The target is an archaeal PqqD family protein.

Target sequence: MRKKLYLTREEIMKLKPIHGRDVTWRKYPSGEVLVLKRDQGLKYKIAKKLLGDDVEPYRKYVLDEVGSLVWELCDGENTISDILRKISRKLDIEESKIEQYLLTYLRKLERKGLIEVK

Starting binder sequence: MSEDDFSVLSAEELAIALLAGRMSPEEYARRARALMDSPEERRRGFRVYRRYRRMGREELLERLRAR

Predicted structure:
Amino acid sequence: MRKKLYLTREEIMKLKPIHGRDVTWRKYPSGEVLVLKRDQGLKYKIAKKLLGDDVEPYRKYVLDEVGSLVWELCDGENTISDILRKISRKLDIEESKIEQYLLTYLRKLERKGLIEVK
Amino acid sequence: MSEDDFSVLSAEELAIALLAGRMSPEEYARRARALMDSPEERRRGFRVYRRYRRMGREELLERLRAR
């Protein structure tokens, strides 16, 4: 459960998403991003000891084109408000029509451990 | 804009979306290509697909929405 249950909308919009420490990513020509999250848990350590370098310690997620644009803006400097504004301008869609989708998406990224929102 | 924009999907979630009719076979193939670029990942993807293909559409949609 997220600790941000007590924040107002105005307080939430000032938070600054940033990529997780154990996350790498690359962008394909399609505009879609592949995100790789390292698994550093006990299961990985055991598998690596038993199977050596053949063990791939990554969970993989594919982002759609719009989600990839948001991902690139999660730089620890843009607030959620900044991200909303920039996506709205990029897509030529009013912020009010985007906001809930953006917040839901950022919550999914945070729940999966791909970003930190602070 | 639709809720299909702003997506972050694992191989399991892609398979569920395909089987639930929320994703075309062409879109699935395109997105899955990045996730299943090794024999091991392709075998995992096939196991995920087999697990979920026996479920009804409503159950699949519920799992797609679940955290």

All structures and binding outcomes described here are computational predictions, and none is an experimental measurement.

## Candidate 1

Substituting binder methionine 1 to alanine and valine 8 to tyrosine gives a design that ranks worse than the starting sequence, which is the first incumbent. Both positions lie in the N-terminal loop. Neither design docks convincingly, so contacts cannot explain the difference.

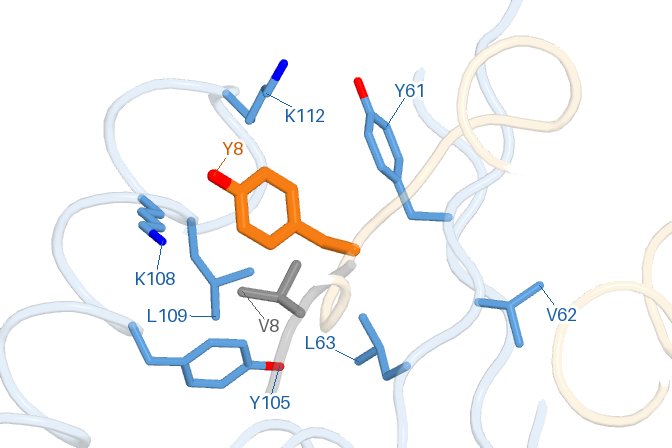
Valine 8 to tyrosine near target Tyr61, Leu63 and Tyr105, with the old side chain gray, the new one orange and target residues blue. Here and below, any dashes link polar atoms that lie close in one sampled model; the text counts only contacts that most of the models share.

## Candidate 2

Valine 8 to threonine, aspartate 37 to tyrosine and arginine 67 to glutamine are together predicted to be harmful. These loop substitutions make one side chain more polar and remove two charges, but the binder's placement stays uncertain.

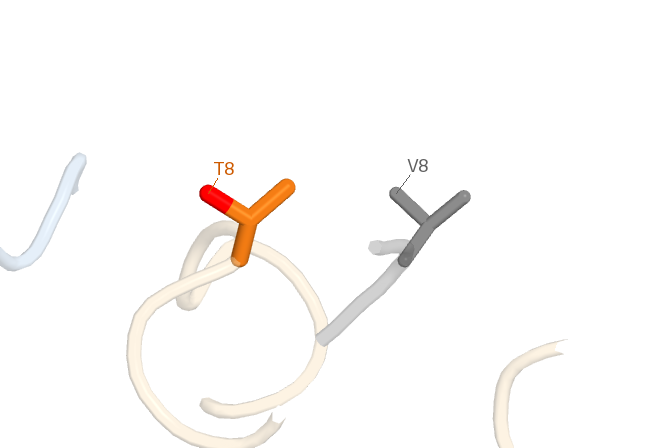
Valine 8 to threonine, with the old binder overlaid on the new pose and no target residue in range.

## Candidate 3

With phenylalanine 6 to isoleucine and serine 10 to glutamate, predicted binding is weaker. The N-terminal loop loses an aromatic ring and gains a negative charge, and there is still no reliable complex to interpret.

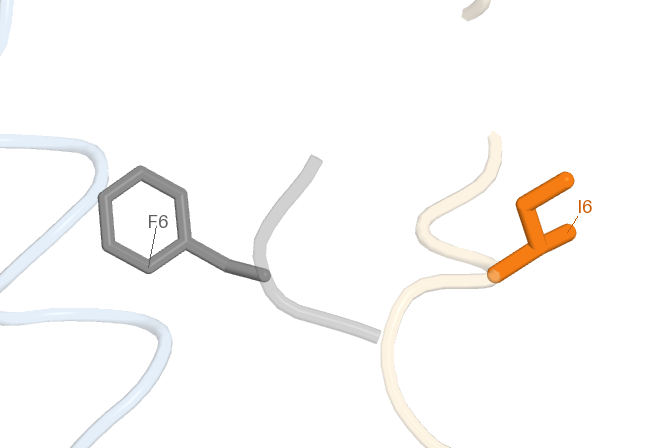
Phenylalanine 6 to isoleucine, with the old binder overlaid on the new pose and no target residue nearby.

## Candidate 4

Valine 8 to glycine, paired with arginine 31 to tyrosine in helix 2, ranks worse. Glycine generally makes a loop more flexible, although without a dependable binding mode the cause is unknown.

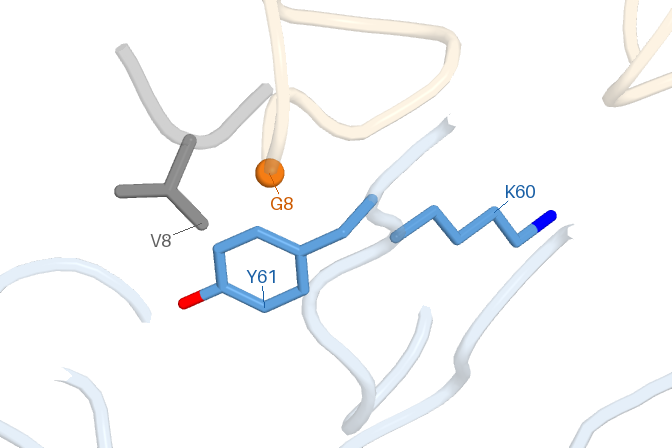
Valine 8 to glycine beside target Lys60 and Tyr61, with the old binder overlaid on the new pose.

## Candidate 5

Predicted affinity falls with valine 8 to glycine, glutamate 26 to arginine and arginine 31 to lysine. Helix 2 becomes more positive, yet the binder finds no well-defined site. The starting sequence remains the incumbent.

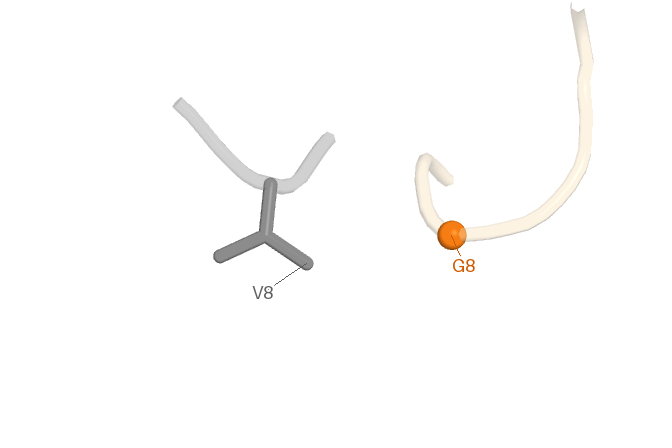
Valine 8 to glycine, with the old binder overlaid on the new pose and no target residue close enough to draw.

## Candidate 6

Aspartate 5 to glutamate and leucine 9 to tyrosine rank far better, and this candidate becomes the incumbent. A credible complex now appears. Binder Tyr9 packs against target Val62 and shares a backbone hydrogen bond with it, at the edge of a target strand. Binder Glu5 only grazes target Asp64 and Val66, while the neighboring Phe6 settles among hydrophobic side chains of the target's helices. The contacts suggest a larger role for the tyrosine, but neither substitution is tested alone.

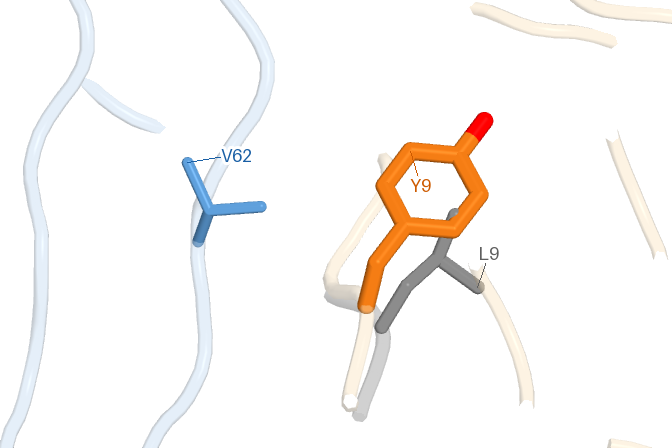
Leucine 9 to tyrosine beside target Val62.

## Candidate 7

The combination of glutamate 5 to threonine, glutamate 40 to histidine and glutamate 41 to glutamine ranks worse. Binder Thr5, like the glutamate, makes only glancing contacts. In helix 3, His40 packs on target Asp54 and Val55, and Gln41 hydrogen bonds to target Glu56, so two like-charge pairings disappear. However, binder position 41 loses its salt bridge to target Lys60, and binder Phe6 loses its backbone hydrogen bond to target Asp64. These losses may outweigh the relief and the new hydrogen bonds from binder Met1, Ser7 and Ser38.

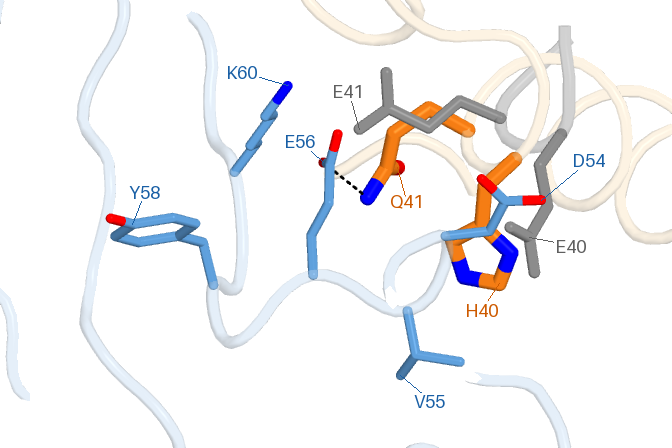
Glutamate 40 to histidine and glutamate 41 to glutamine near target Asp54, Val55, Glu56 and Lys60.

## Candidate 8

Predicted binding is much weaker with phenylalanine 6 to methionine, tyrosine 9 to arginine and serine 10 to alanine. The complex is no longer well defined. In the incumbent, binder Phe6 contacts target Val66, Val70, Ile87, Ile98, Tyr101, Leu102 and Tyr105, a greasy pocket that a flexible methionine may fill less well. Binder Tyr9 and Ser10 rest on target Val62 and Tyr61, so any of the substitutions could contribute.

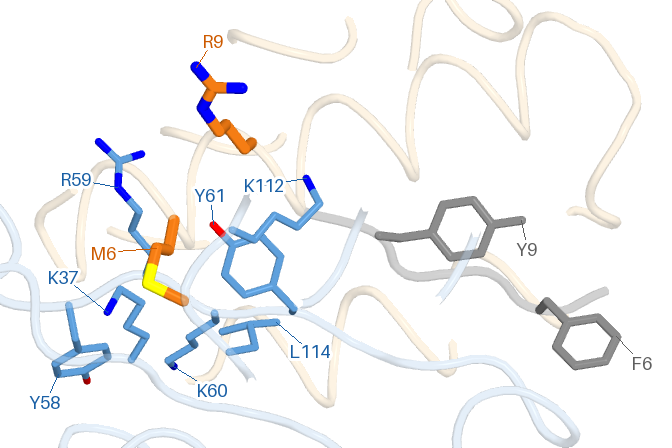
Phenylalanine 6 to methionine and tyrosine 9 to arginine, overlaid on the incumbent's pose, with target residues including Lys60, Tyr61 and Lys112.

## Candidate 9

Aspartate 4 to threonine with leucine 35 to glycine is predicted to be very harmful. Binder Thr4 packs on target Ile93, whereas the aspartate only brushed Asp64. In helix 2, binder Leu35 covers target Lys60, Tyr61 and Val62, but glycine hardly reaches the surface. Binder Met1 and Tyr9 also lose packing, and Phe6 its backbone hydrogen bond. Removing the leucine plausibly leaves a gap and loosens the helix.

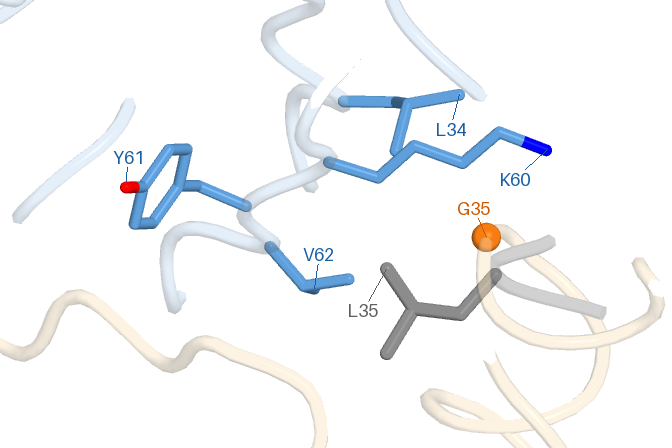
Leucine 35 to glycine facing target Leu34, Lys60, Tyr61 and Val62.

## Candidate 10

Predicted affinity falls sharply with tyrosine 9 to serine and aspartate 37 to lysine. The binder loses its defined position. Serine offers little surface to target Val62, and lysine puts a positive charge where binder Asp37 pairs with target Lys60. Either could be responsible.

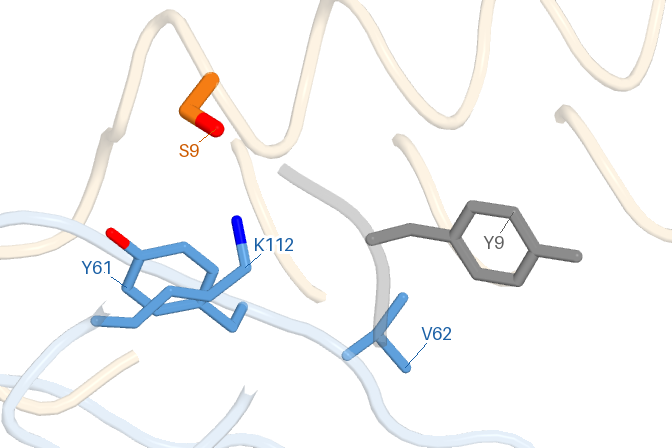
Tyrosine 9 to serine, overlaid on the incumbent's pose, near target Tyr61, Val62 and Lys112.

## Candidate 11

A candidate carrying tyrosine 9 to phenylalanine, arginine 30 to tyrosine and glutamate 41 to asparagine ranks far worse. Docking becomes unreliable although position 9 keeps its ring. The charges behind two salt bridges are gone, binder Arg30 to target Glu32 and binder Glu41 to target Lys60, so the result cannot be assigned to the missing hydroxyl.

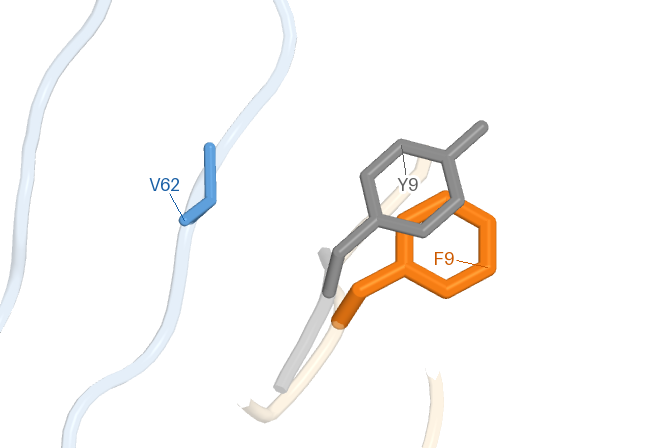
Tyrosine 9 to phenylalanine next to target Val62.

## Candidate 12

Serine 7 to leucine and arginine 31 to glutamate make predicted binding far weaker. No trustworthy pose remains. In the incumbent, binder Ser7 lies against target Asp64 and hydrogen bonds to it through the backbone, and leucine may crowd this polar spot. Binder Arg31 packs on target Val62 and forms a salt bridge with Glu32, which a glutamate would be expected to repel.

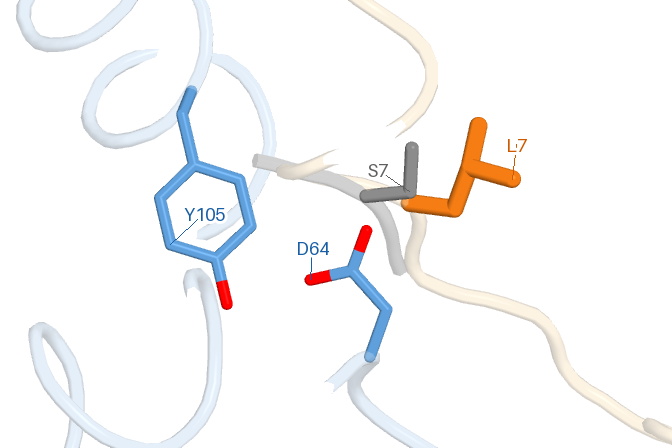
Serine 7 to leucine near target Asp64 and Tyr105.

## Candidate 13

With tyrosine 9 to leucine and arginine 31 to histidine, the design ranks far worse. Binder Leu9 keeps the backbone hydrogen bond to target Val62 but not the packing. Binder His31 still touches Val62 and hydrogen bonds to target Tyr28, but forfeits the Glu32 salt bridge. Binder Phe6 also loses its contacts with target Asp64 and Ile87. Backbone pairing at position 9 thus appears insufficient by itself.

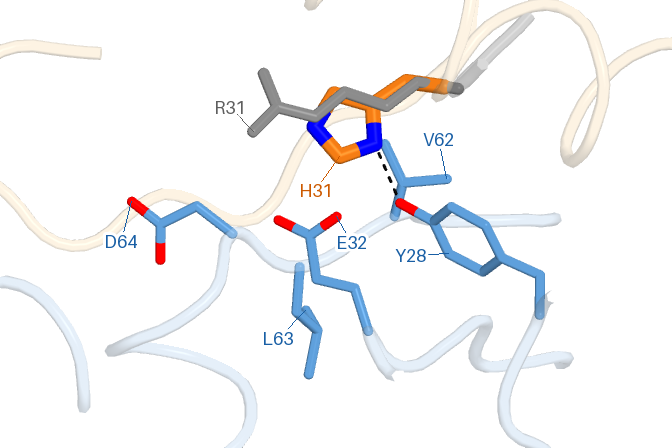
Arginine 31 to histidine among target Tyr28, Glu32 and Val62.

## Candidate 14

Glutamate 26 to arginine in helix 2 and valine 48 to leucine in helix 3 are predicted to be helpful, and both enter the incumbent. Neither position touches the target consistently, before or after, so direct contacts do not explain the gain. Binder Glu40 no longer sits close to the like-charged target Asp54, which may reflect a small shift of helix 3.

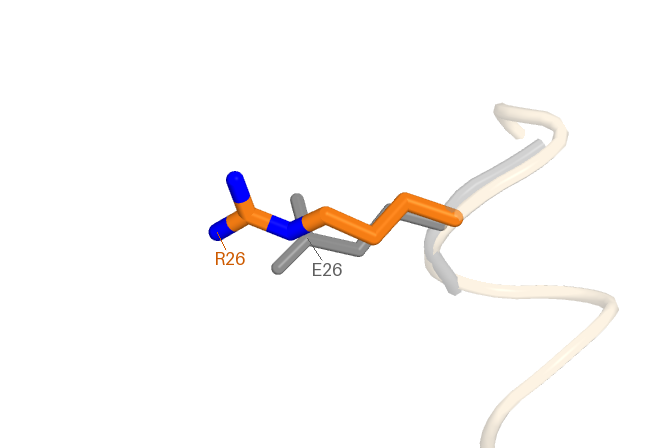
Glutamate 26 to arginine, with no target residue within drawing distance.

## Candidate 15

Predicted affinity drops steeply with serine 7 to tyrosine, leucine 35 to glutamine and aspartate 37 to tyrosine. The model cannot place this binder with confidence. A bulky ring replaces the small residue at target Asp64, a polar amide replaces the leucine over target Tyr61 and Val62, and an acidic partner of target Lys60 is removed. Their separate costs are unknown.

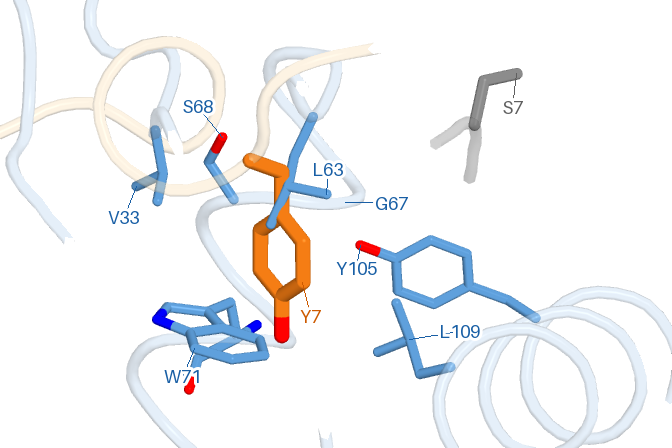
Serine 7 to tyrosine, overlaid on the incumbent's pose, with target residues including Leu63, Gly67, Trp71 and Tyr105.

## Candidate 16

Methionine 1 to phenylalanine, glutamate 5 to aspartate and alanine 34 to isoleucine rank better and are carried forward. Binder Phe1 retains the methionine's packing on target Ile98 and Tyr101 and adds Ile93. In helix 2, binder Ile34 reaches target Leu34 and Val62 as well as Tyr28, the alanine's only partner. Binder Asp5 still packs on target Val66 but lies near the like-charged Asp64. Broader hydrophobic contact is the likely benefit, and the return to aspartate suggests that Glu5 is not essential to the gain in candidate 6.

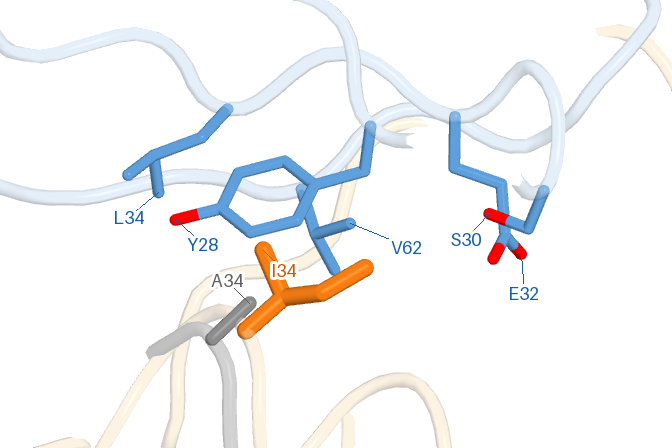
Alanine 34 to isoleucine facing target Tyr28, Leu34 and Val62.

## Candidate 17

Together, aspartate 4 to glutamate, serine 10 to methionine and serine 38 to tyrosine are predicted to be strongly harmful. The binding mode becomes uncertain. Binder Asp4 and Ser38 only skim target Asp64 and Glu56, respectively, while binder Ser10 packs on target Tyr61. Each replacement is larger, so crowding is possible but unproven.

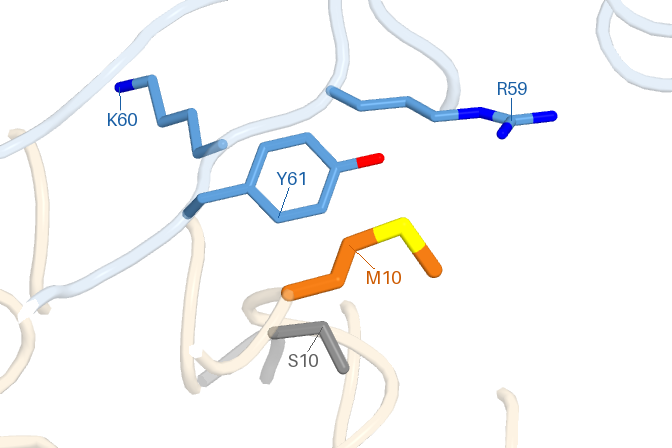
Serine 10 to methionine near target Arg59, Lys60 and Tyr61.

## Candidate 18

Isoleucine 34 to tyrosine and leucine 35 to tyrosine give much weaker predicted binding. Binder Tyr34 keeps the isoleucine's packing partners and adds hydrogen bonds to target Ser30 and Glu32. Binder Tyr35 hydrogen bonds to the backbone of target Val62 but loses packing on Tyr61, and binder Arg44 comes near the like-charged target Arg59. Despite the extra hydrogen bonds, adjacent rings may fit this face less well than aliphatic side chains.

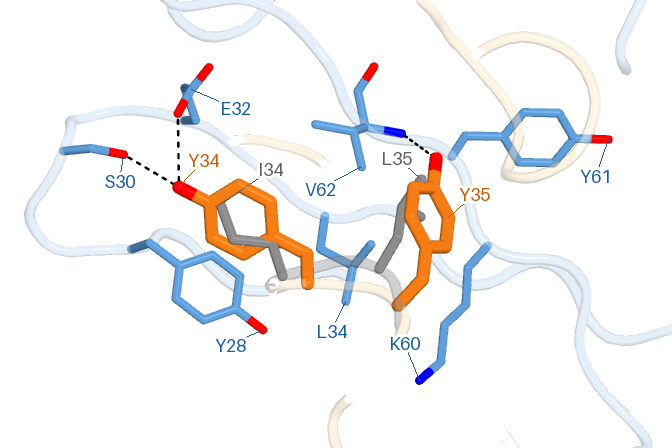
Isoleucine 34 to tyrosine and leucine 35 to tyrosine opposite target residues including Ser30, Glu32, Tyr61 and Val62.

## Resulting design

Candidate 16 is the best overall, ranking far better than the start with a confidently predicted interface. It differs from the start by Phe1, Tyr9, Arg26, Ile34 and Leu48.

Final binder sequence: FSEDDFSVYSAEELAIALLAGRMSPREYARRARILMDSPEERRRGFRLYRRYRRMGREELLERLRAR

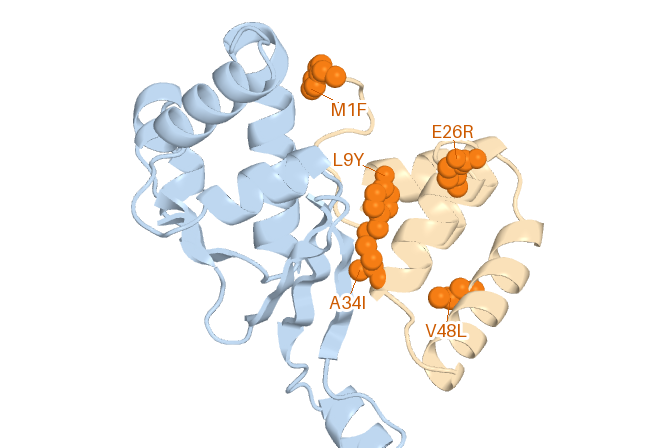
The final complex, with the target pale blue, the binder pale orange and side chains that differ from the start as orange spheres.

## Preferences of the target

The predictions favor a binder whose N-terminal loop fills the target's helical pocket and pairs with the backbone at target Val62 and Asp64. Binder Phe6 occupies the pocket, Phe1 covers target Ile93, Ile98 and Tyr101, and Val8 packs among target Tyr61, Leu63, Tyr105 and Leu109. Small serines at binder positions 7 and 10 and tyrosine at 9 are preferred, while aliphatic residues at 14, 34 and 35 surround target Val62.

Complementary charges border this core: binder Arg30 and Arg31 meet target Glu32, binder Asp37 and Glu41 meet target Lys60, and binder Glu13 meets target Lys112.

The predictions disfavor replacing Phe6 or Tyr9, enlarging positions 7 and 10, putting glycine or glutamine at 35, placing tyrosines at both 34 and 35, and removing or reversing the charges facing target Glu32 and Lys60. Because every candidate combines substitutions, these preferences for individual positions remain inferences.